Scientist: The target is a histidine kinase/HSP90-like ATPase domain-containing protein from unclassified Bacteroidota.

Target sequence: MTETINNIEVENWYNTLIDGNNLLSYRGEVTSDIITSLIEKLEIYFNTNMNLKELRKITIHVFVESIQNIFHHALKISDKNIKFGIFAMNYFENSINIITGNYILKDRIQILTDRINQINSLSKDELKALYKLILNNDEFLEKEGGGLGLIDVSRKTGTKLEYQFLNINKNIYFYILKIKII

Starting minibinder sequence: GLDLRKATEEERIAMAQDADGIAGYSKLIVDLVRKGDPSDAENSLIPAILRWIKQNADRFERTAKVVEGK

Predicted starting complex, target first:
């Protein structure tokens, strides 16, 4: 068993999520079946909570993009068999918060930090313009780990992406992404 | 000097991604300039994208320096 599977700092962090106003959570291996199941649970939640119905579409969109962001990083690491992820949906102060976490290699920290800060540095109008510019450029390469995903999330939510890295060992960190939906 | 044979596969992938980013960002700038009638938001993207090109170059050089130390 690798050190990354049972890390106490990640478990402590996860417990703070489920102790809050938690609406849905998942911890474990992320597969296509798990993603489908989580989407179904999100649909049931919004069908049961009609006062939040207007947030349904954007919430599922943010979830899908956030989960795909996990898959992109896990696949690029070529890790032996770890596709571990954490997902939480928490609600407070009239806001849905989508939180995800996954392990990354140390070398990916600066790339992710630069990418998120680039997105956060743009106004809503600039994000819209960038999104259209990339869509109209058929030759643009999407290989930098989700070329349009987080741009589209930030454009649609209008909120800044929040992120954090937990140091696990010399070479491995735990990457946390939080997206507020207003 | 830089010897790519001493780089890990991850270091080479990161350096290649940095270079691909520079090429992609440069293409976006070419498209903006060739268009000739940018909106205010499109116009303000030019200095932002140039800054991102510099970030990729700096990141590439940091990885290259690590490889040189091996």
């Amino acid at each position: 068993m690798t050190e990354t599977i049972n890390n106490i700092e990640v478990e402590n962090w996860y417990n703070t999520l489920i102790d809050g106003n938690n609406l849905l959570s998942y911890r474990g291996e992320v597969t296509s079946d798990i993603i489908t199941s989580l989407i179904e649970k999100l649909e049931i939640y919004f069908n049961t909570n009609m006062n939040l119905k207007e947030l349904r579409k954007i919430t599922i969109h943010v979830f899908v993009e956030s989960i795909q962001n996990i898959f992109h990083h896990a696949l690029k690491i070529s890790d032996k068999n770890i596709k571990f992820g954490i997902f939480a949906m928490n609600y407070f102060e009239n806001s849905i918060n989508i939180i995800t976490g996954n392990y990354i290699l140390k070398d990916r920290i600066q790339i992710l930090t630069d990418r998120i800060n680039q997105i956060n540095s743009l106004s809503k109008d600039e994000l819209k313009a960038l999104y259209k510019l990339i869509l109209n450029n058929d030759e643009f390469l999407e290989k930098e780990g989700g070329g349009l995903g987080l741009i589209d999330v930030s454009r649609k939510t209008g909120t800044k992406l929040e992120y954090q890295f937990l140091n696990i060992n010399k070479n491995i960190y735990f990457y946390i992404l939080k997206i507020k939906i207003i | 000097g830089l010897d790519l044979r001493k780089a890990t596969e991850e270091e080479r992938i990161a350096m290649a991604q940095d270079a691909d980013g520079i090429a992609g960002y440069s293409k976006l700038i070419v498209d903006l300039v060739r268009k000739g009638d940018p909106s205010d938001a499109e116009n303000s993207l030019i200095p932002a994208i140039l800054r991102w090109i510099k970030q990729n170059a700096d990141r590439f050089e940091r990885t290259a320096k690590v490889v040189e130390g091996k």

Colleague: All structures and changes in binding here are computed predictions, with no measurement to confirm them.

Scientist: Binder E42, on helix 2, only grazes target A129. What does E42V do?

Colleague: It underperforms the starting design in silico. The valine rests against target L133 and the binder shifts, gaining contacts with target I111 and D114 but losing hydrogen bonds to target Q118 and N137. The branched side chain may favor a less suitable seating. The starting design remains the current lead.

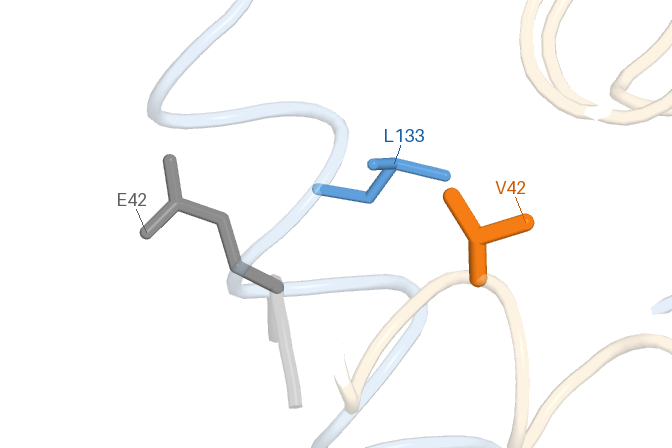
E42V near target L133, with the old binder laid onto the new pose, the old side chain gray, the new one orange and target residues blue. The close-ups each come from a single predicted structure, whose polar contacts are dashed; the description keeps to bonds found in a majority of the models.

Scientist: On helix 1, binder D20 just brushes target E144. How about D20E?

Colleague: The variant ties with the current lead and is set aside. Glutamate keeps the charge and only skims target K143, so its extra length probably adds little.

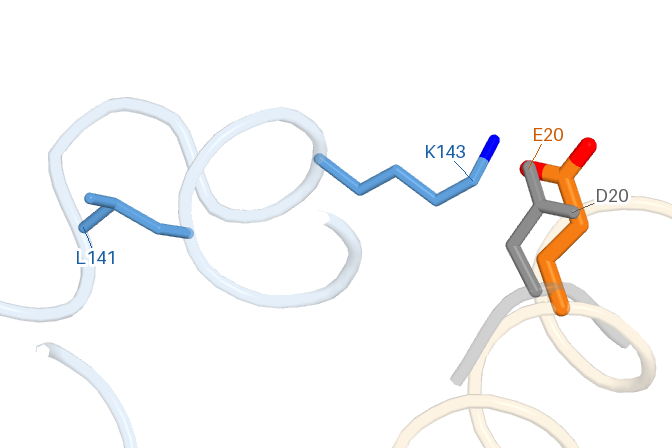
D20E with target L141 and K143.

Scientist: Binder K27, also on helix 1, forms a salt bridge with target E139. What happens with K27S?

Colleague: This variant outperforms the starting design in silico and becomes the current lead. Serine still touches target E139, and hydrogen bonds to target N137 through both side chain and backbone. Those short-range bonds may be worth more than a salt bridge from a flexible lysine.

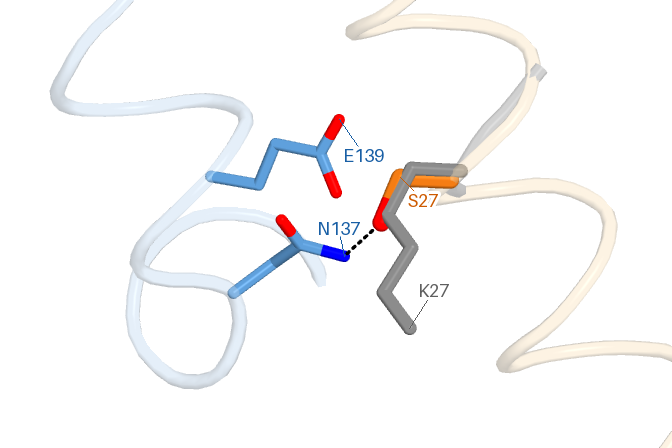
K27S with target N137 and E139.

Scientist: In this lead, binder D20 lies against target K143. And D20N?

Colleague: Predicted binding is about the same, so aspartate stays. Asparagine keeps that contact, suggesting the negative charge is dispensable here.

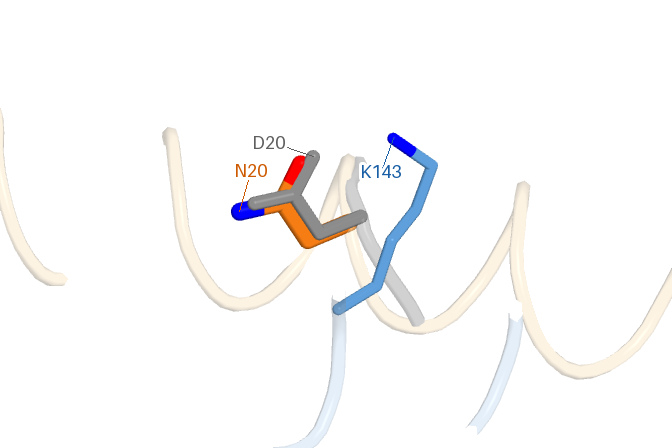
D20N beside target K143.

Scientist: Binder M15, on helix 1, has no consistent partner on the target. Does M15L matter?

Colleague: It comes out level with the current lead and is not kept. Leucine finds no partner either, which probably explains the indifference.

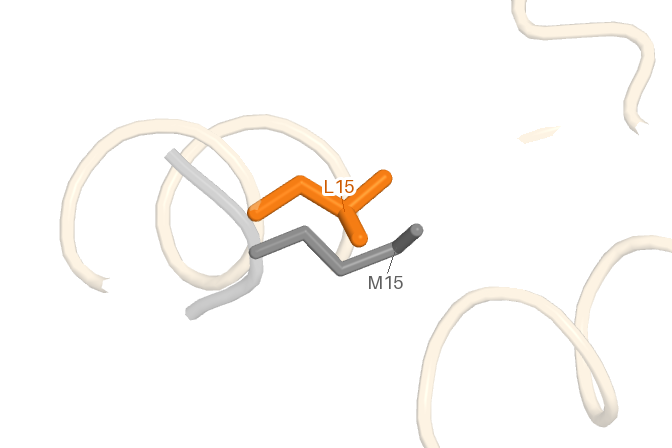
M15L, with no target residue near enough to draw.

Scientist: Binder R59, on helix 2, leans on target Q110 and I111 and makes a salt bridge with target D114. How does R59D fare?

Colleague: In silico, it underperforms by a wide margin. Aspartate makes no lasting contact, the binder shifts, and binder Q17 loses its hydrogen bond to target R108. A short acid probably cannot span the gap, and its charge would tend to repel target D114.

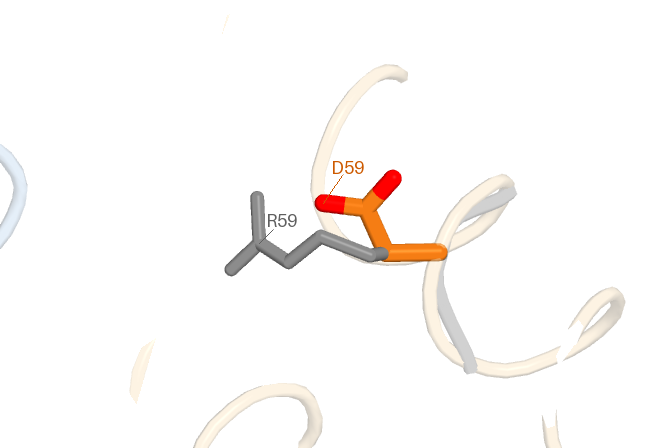
R59D, with the old binder laid onto the new pose and no target residue near enough to draw.

Scientist: Binder G24, on helix 1, lightly touches target F140 and K143. What comes of G24K?

Colleague: The variant underperforms in silico, so glycine stays. Lysine contacts both residues and hydrogen bonds to the backbone of target K143, but binder D20 loses target K143 and binder S27 loses target E139. The added bulk seems to cost its neighbors more than it contributes.

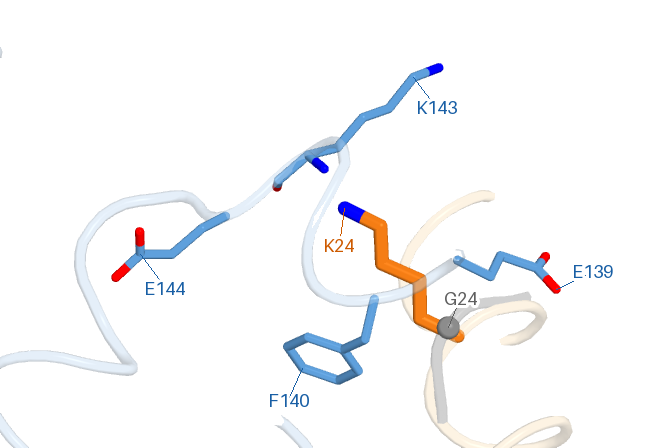
G24K among target E139, F140, K143 and E144.

Scientist: Binder R62, on helix 2, scarcely reaches target Q110. What about R62F?

Colleague: It heavily underperforms the current lead in silico, and the binder can no longer be placed reliably. The arginine's faint contact does not explain so large an effect.

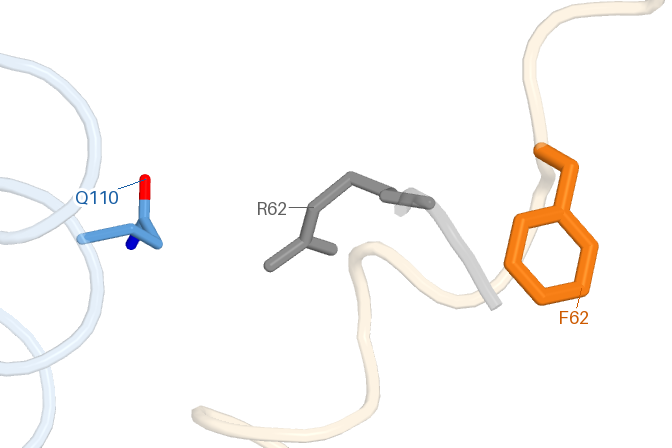
R62F near target Q110, with the variant laid onto the earlier design's pose.

Scientist: Binder W52, on helix 2, sits against target Q118, L122 and L130. How does W52K compare?

Colleague: That substitution underperforms severely in silico, leaving no dependable model of the complex. Tryptophan's broad ring probably covers the two target leucines in a way a slender, charged lysine cannot.

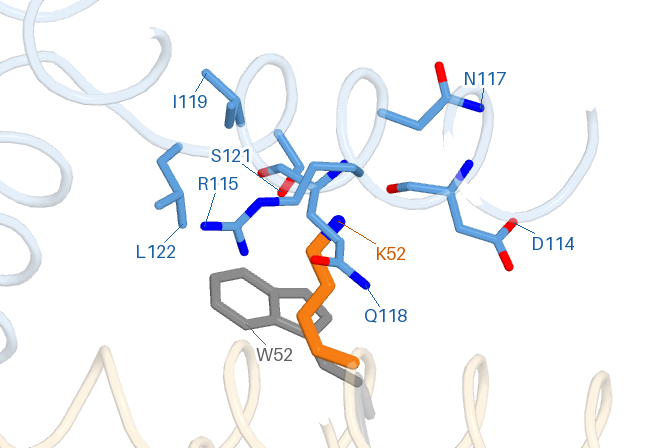
W52K laid onto the earlier design's pose, with target residues including D114, Q118 and L122.

Scientist: Back at binder R59, with its contacts to target Q110, I111 and D114, what does R59L give?

Colleague: Leucine underperforms arginine in silico, though by less than aspartate does. It keeps target Q110 but gives up target I111 and the salt bridge. Together, the two substitutions suggest that both reach and positive charge count, and arginine stays.

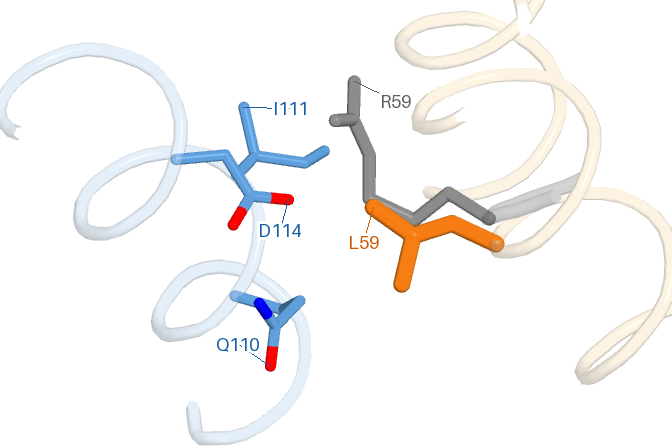
R59L with target Q110, I111 and D114.

Scientist: Binder E10, on helix 1, touches target L105 and sits near the like charge of target D107. And E10M?

Colleague: There is no appreciable predicted change, so the current lead stands. Methionine keeps the contact with target L105 and removes the pairing of negative charges, which apparently costs little to begin with.

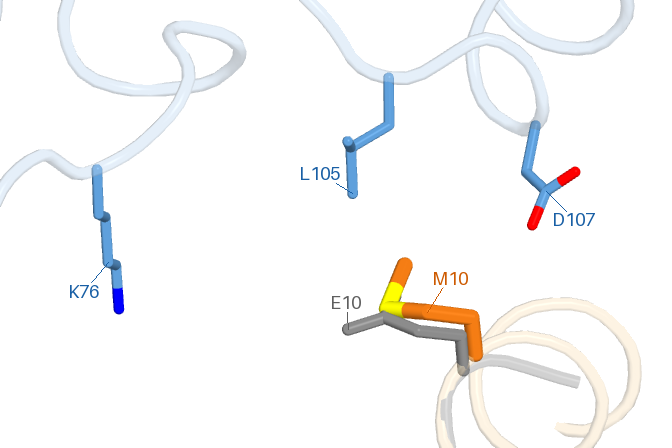
E10M with target K76, L105 and D107.

Scientist: Binder L45, on helix 2, nestles among target L122, A129 and L130. What is the result of L45W?

Colleague: It underperforms greatly in silico, and its placement on the target is uncertain. Tryptophan is hydrophobic too, but is probably too large for the space leucine fills.

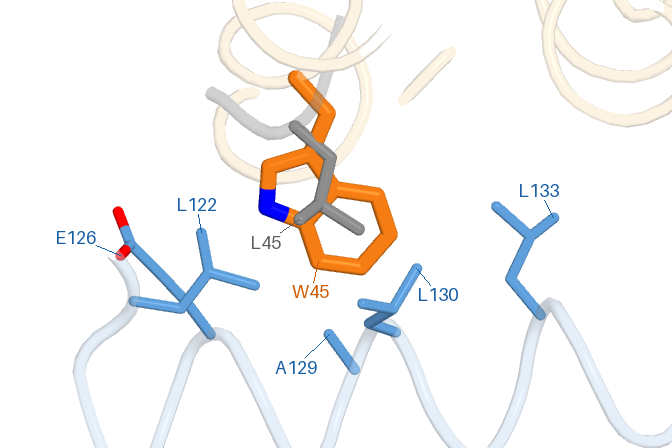
L45W with target L122, E126, A129, L130 and L133.

Scientist: Binder V30, on helix 1, makes no regular contact with the target. What does V30A do?

Colleague: The variant matches the current lead in silico and is not carried forward. Alanine also stays clear of the target, so trimming this side chain likely leaves the interface alone.

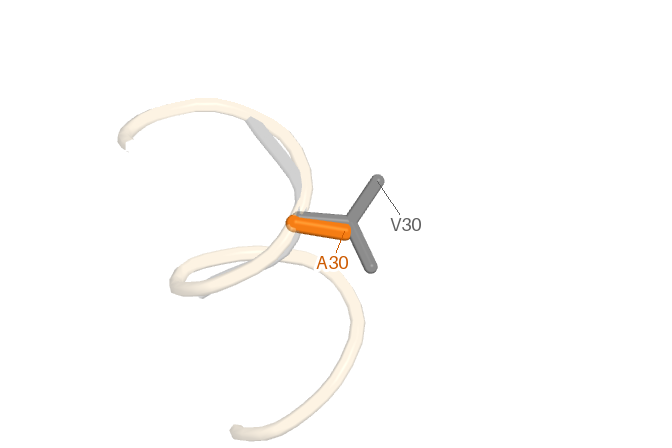
V30A, with no target residue within drawing distance.

Scientist: Returning to binder L45 and its neighbors, target L122, A129 and L130, how about L45E?

Colleague: By a large margin, it underperforms in silico, with no trustworthy bound arrangement. Burying a charge among nonpolar residues is probably costly. Taken with L45W, this suggests the site needs both the size and the hydrophobicity of leucine.

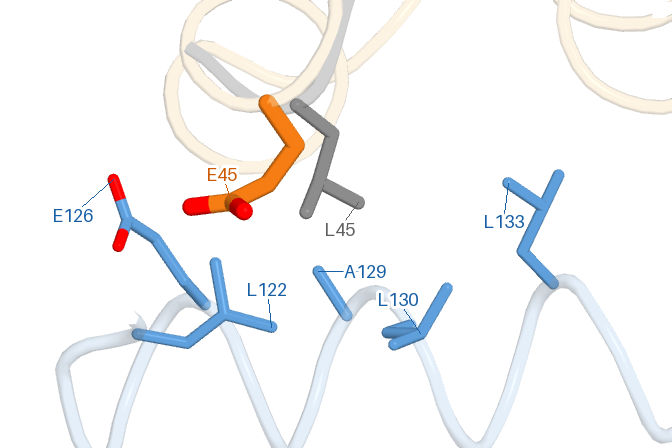
L45E laid onto the earlier design's pose, with target L122, E126, A129, L130 and L133.

Scientist: Binder Q17, on helix 1, hydrogen bonds to target R108. What follows from Q17F?

Colleague: The variant sharply underperforms in silico, and the prediction settles on no convincing complex. Phenylalanine's side chain lacks glutamine's hydrogen-bonding groups, and its rigid ring may fit poorly at this polar spot.

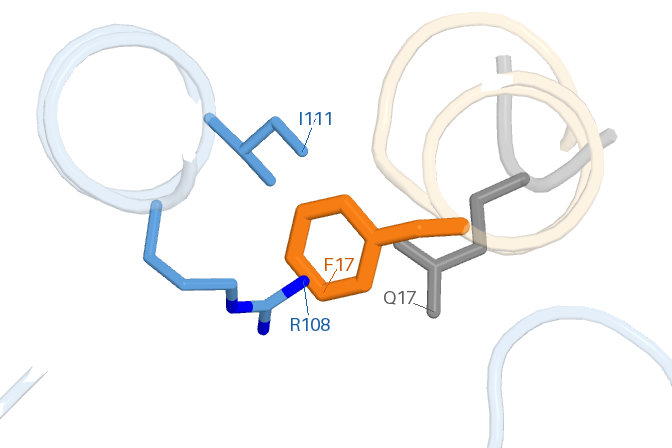
Q17F laid onto the earlier design's pose, with target R108 and I111.

Scientist: Binder Y25, on helix 1, hydrogen bonds to target Q118 and rests on target F140. What about Y25V?

Colleague: It performs about as well as the current lead, which keeps its tyrosine. Valine loses the hydrogen bond and only brushes target F140, while target E126 trades its contact with binder A41 for one with binder L45. The tyrosine's interactions appear less important than they look.

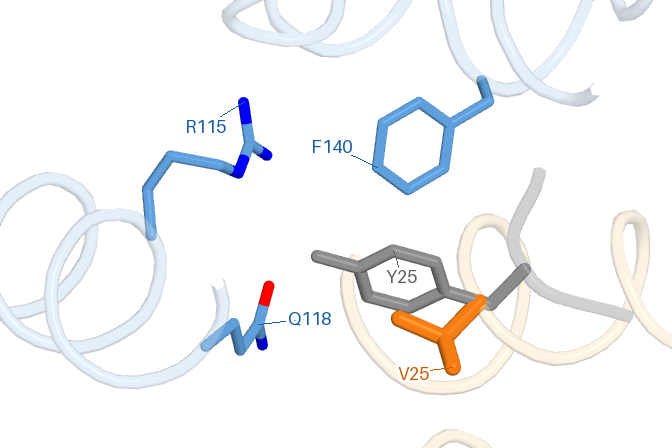
Y25V with target R115, Q118 and F140.

Scientist: Binder E42 still only grazes target A129. How does E42A fare?

Colleague: In silico it outperforms the current lead, and takes its place. Alanine also just skims target A129, but elsewhere binder Q17 leaves target R108 to bond with the backbone of target D107 and touch target I111. Binder E10 is no longer close to target D107, and binder S27 loses target E139. A small, helix-favoring residue may allow a better seating than glutamate or branched valine, though the local contacts do not establish why.

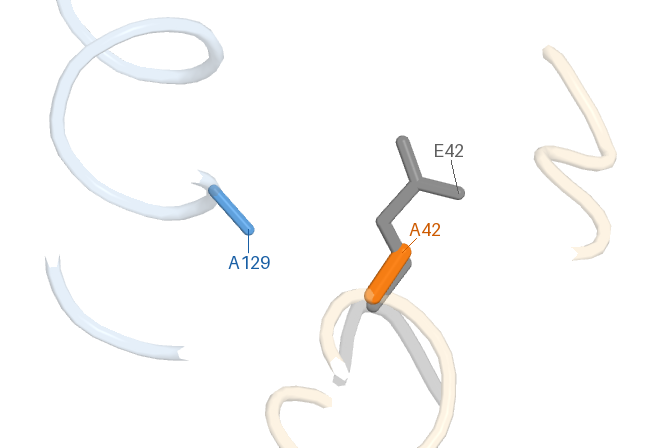
E42A beside target A129.

Scientist: Which design ranks best overall?

Colleague: The one carrying K27S and E42A, which far outperforms the starting design in silico and has a confidently predicted interface.

Final sequence: GLDLRKATEEERIAMAQDADGIAGYSSLIVDLVRKGDPSDAANSLIPAILRWIKQNADRFERTAKVVEGK

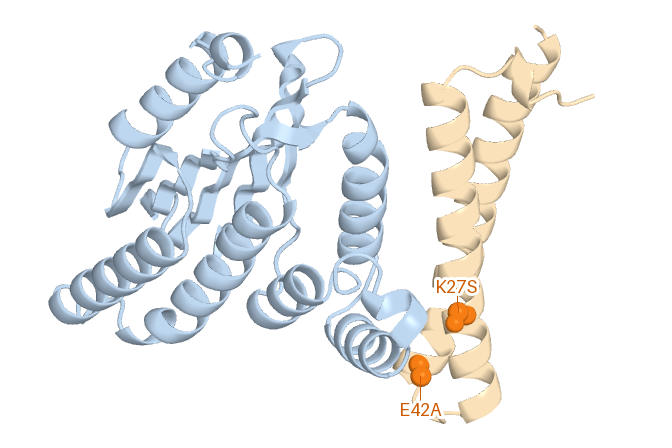
The whole final complex, with the target pale blue, the binder pale orange and side chains that differ from the start as orange spheres.

Scientist: So what does this target want from a binder?

Colleague: On helix 2, the predictions favor leucine at binder position 45 against target L122, A129 and L130, tryptophan at 52 against target Q118 and L122, and arginine at 59 paired with target D114. They also favor alanine at binder position 42 and, for unclear reasons, arginine over phenylalanine at 62.

On helix 1, they favor a hydrogen-bonding glutamine at 17, glycine over lysine at 24, and serine at 27 bonded to target N137. Binder L28 and L32 cover target L133 and binder D31 also bonds to target N137, although no variant tests them. Binder positions 10, 15, 20, 25 and 30 tolerate the substitutions tried.

The predictions argue against charge on the hydrophobic patch at binder positions 45 and 52, large rings at 17 and 45, valine at 42, and a shorter neutral or acidic side chain at 59.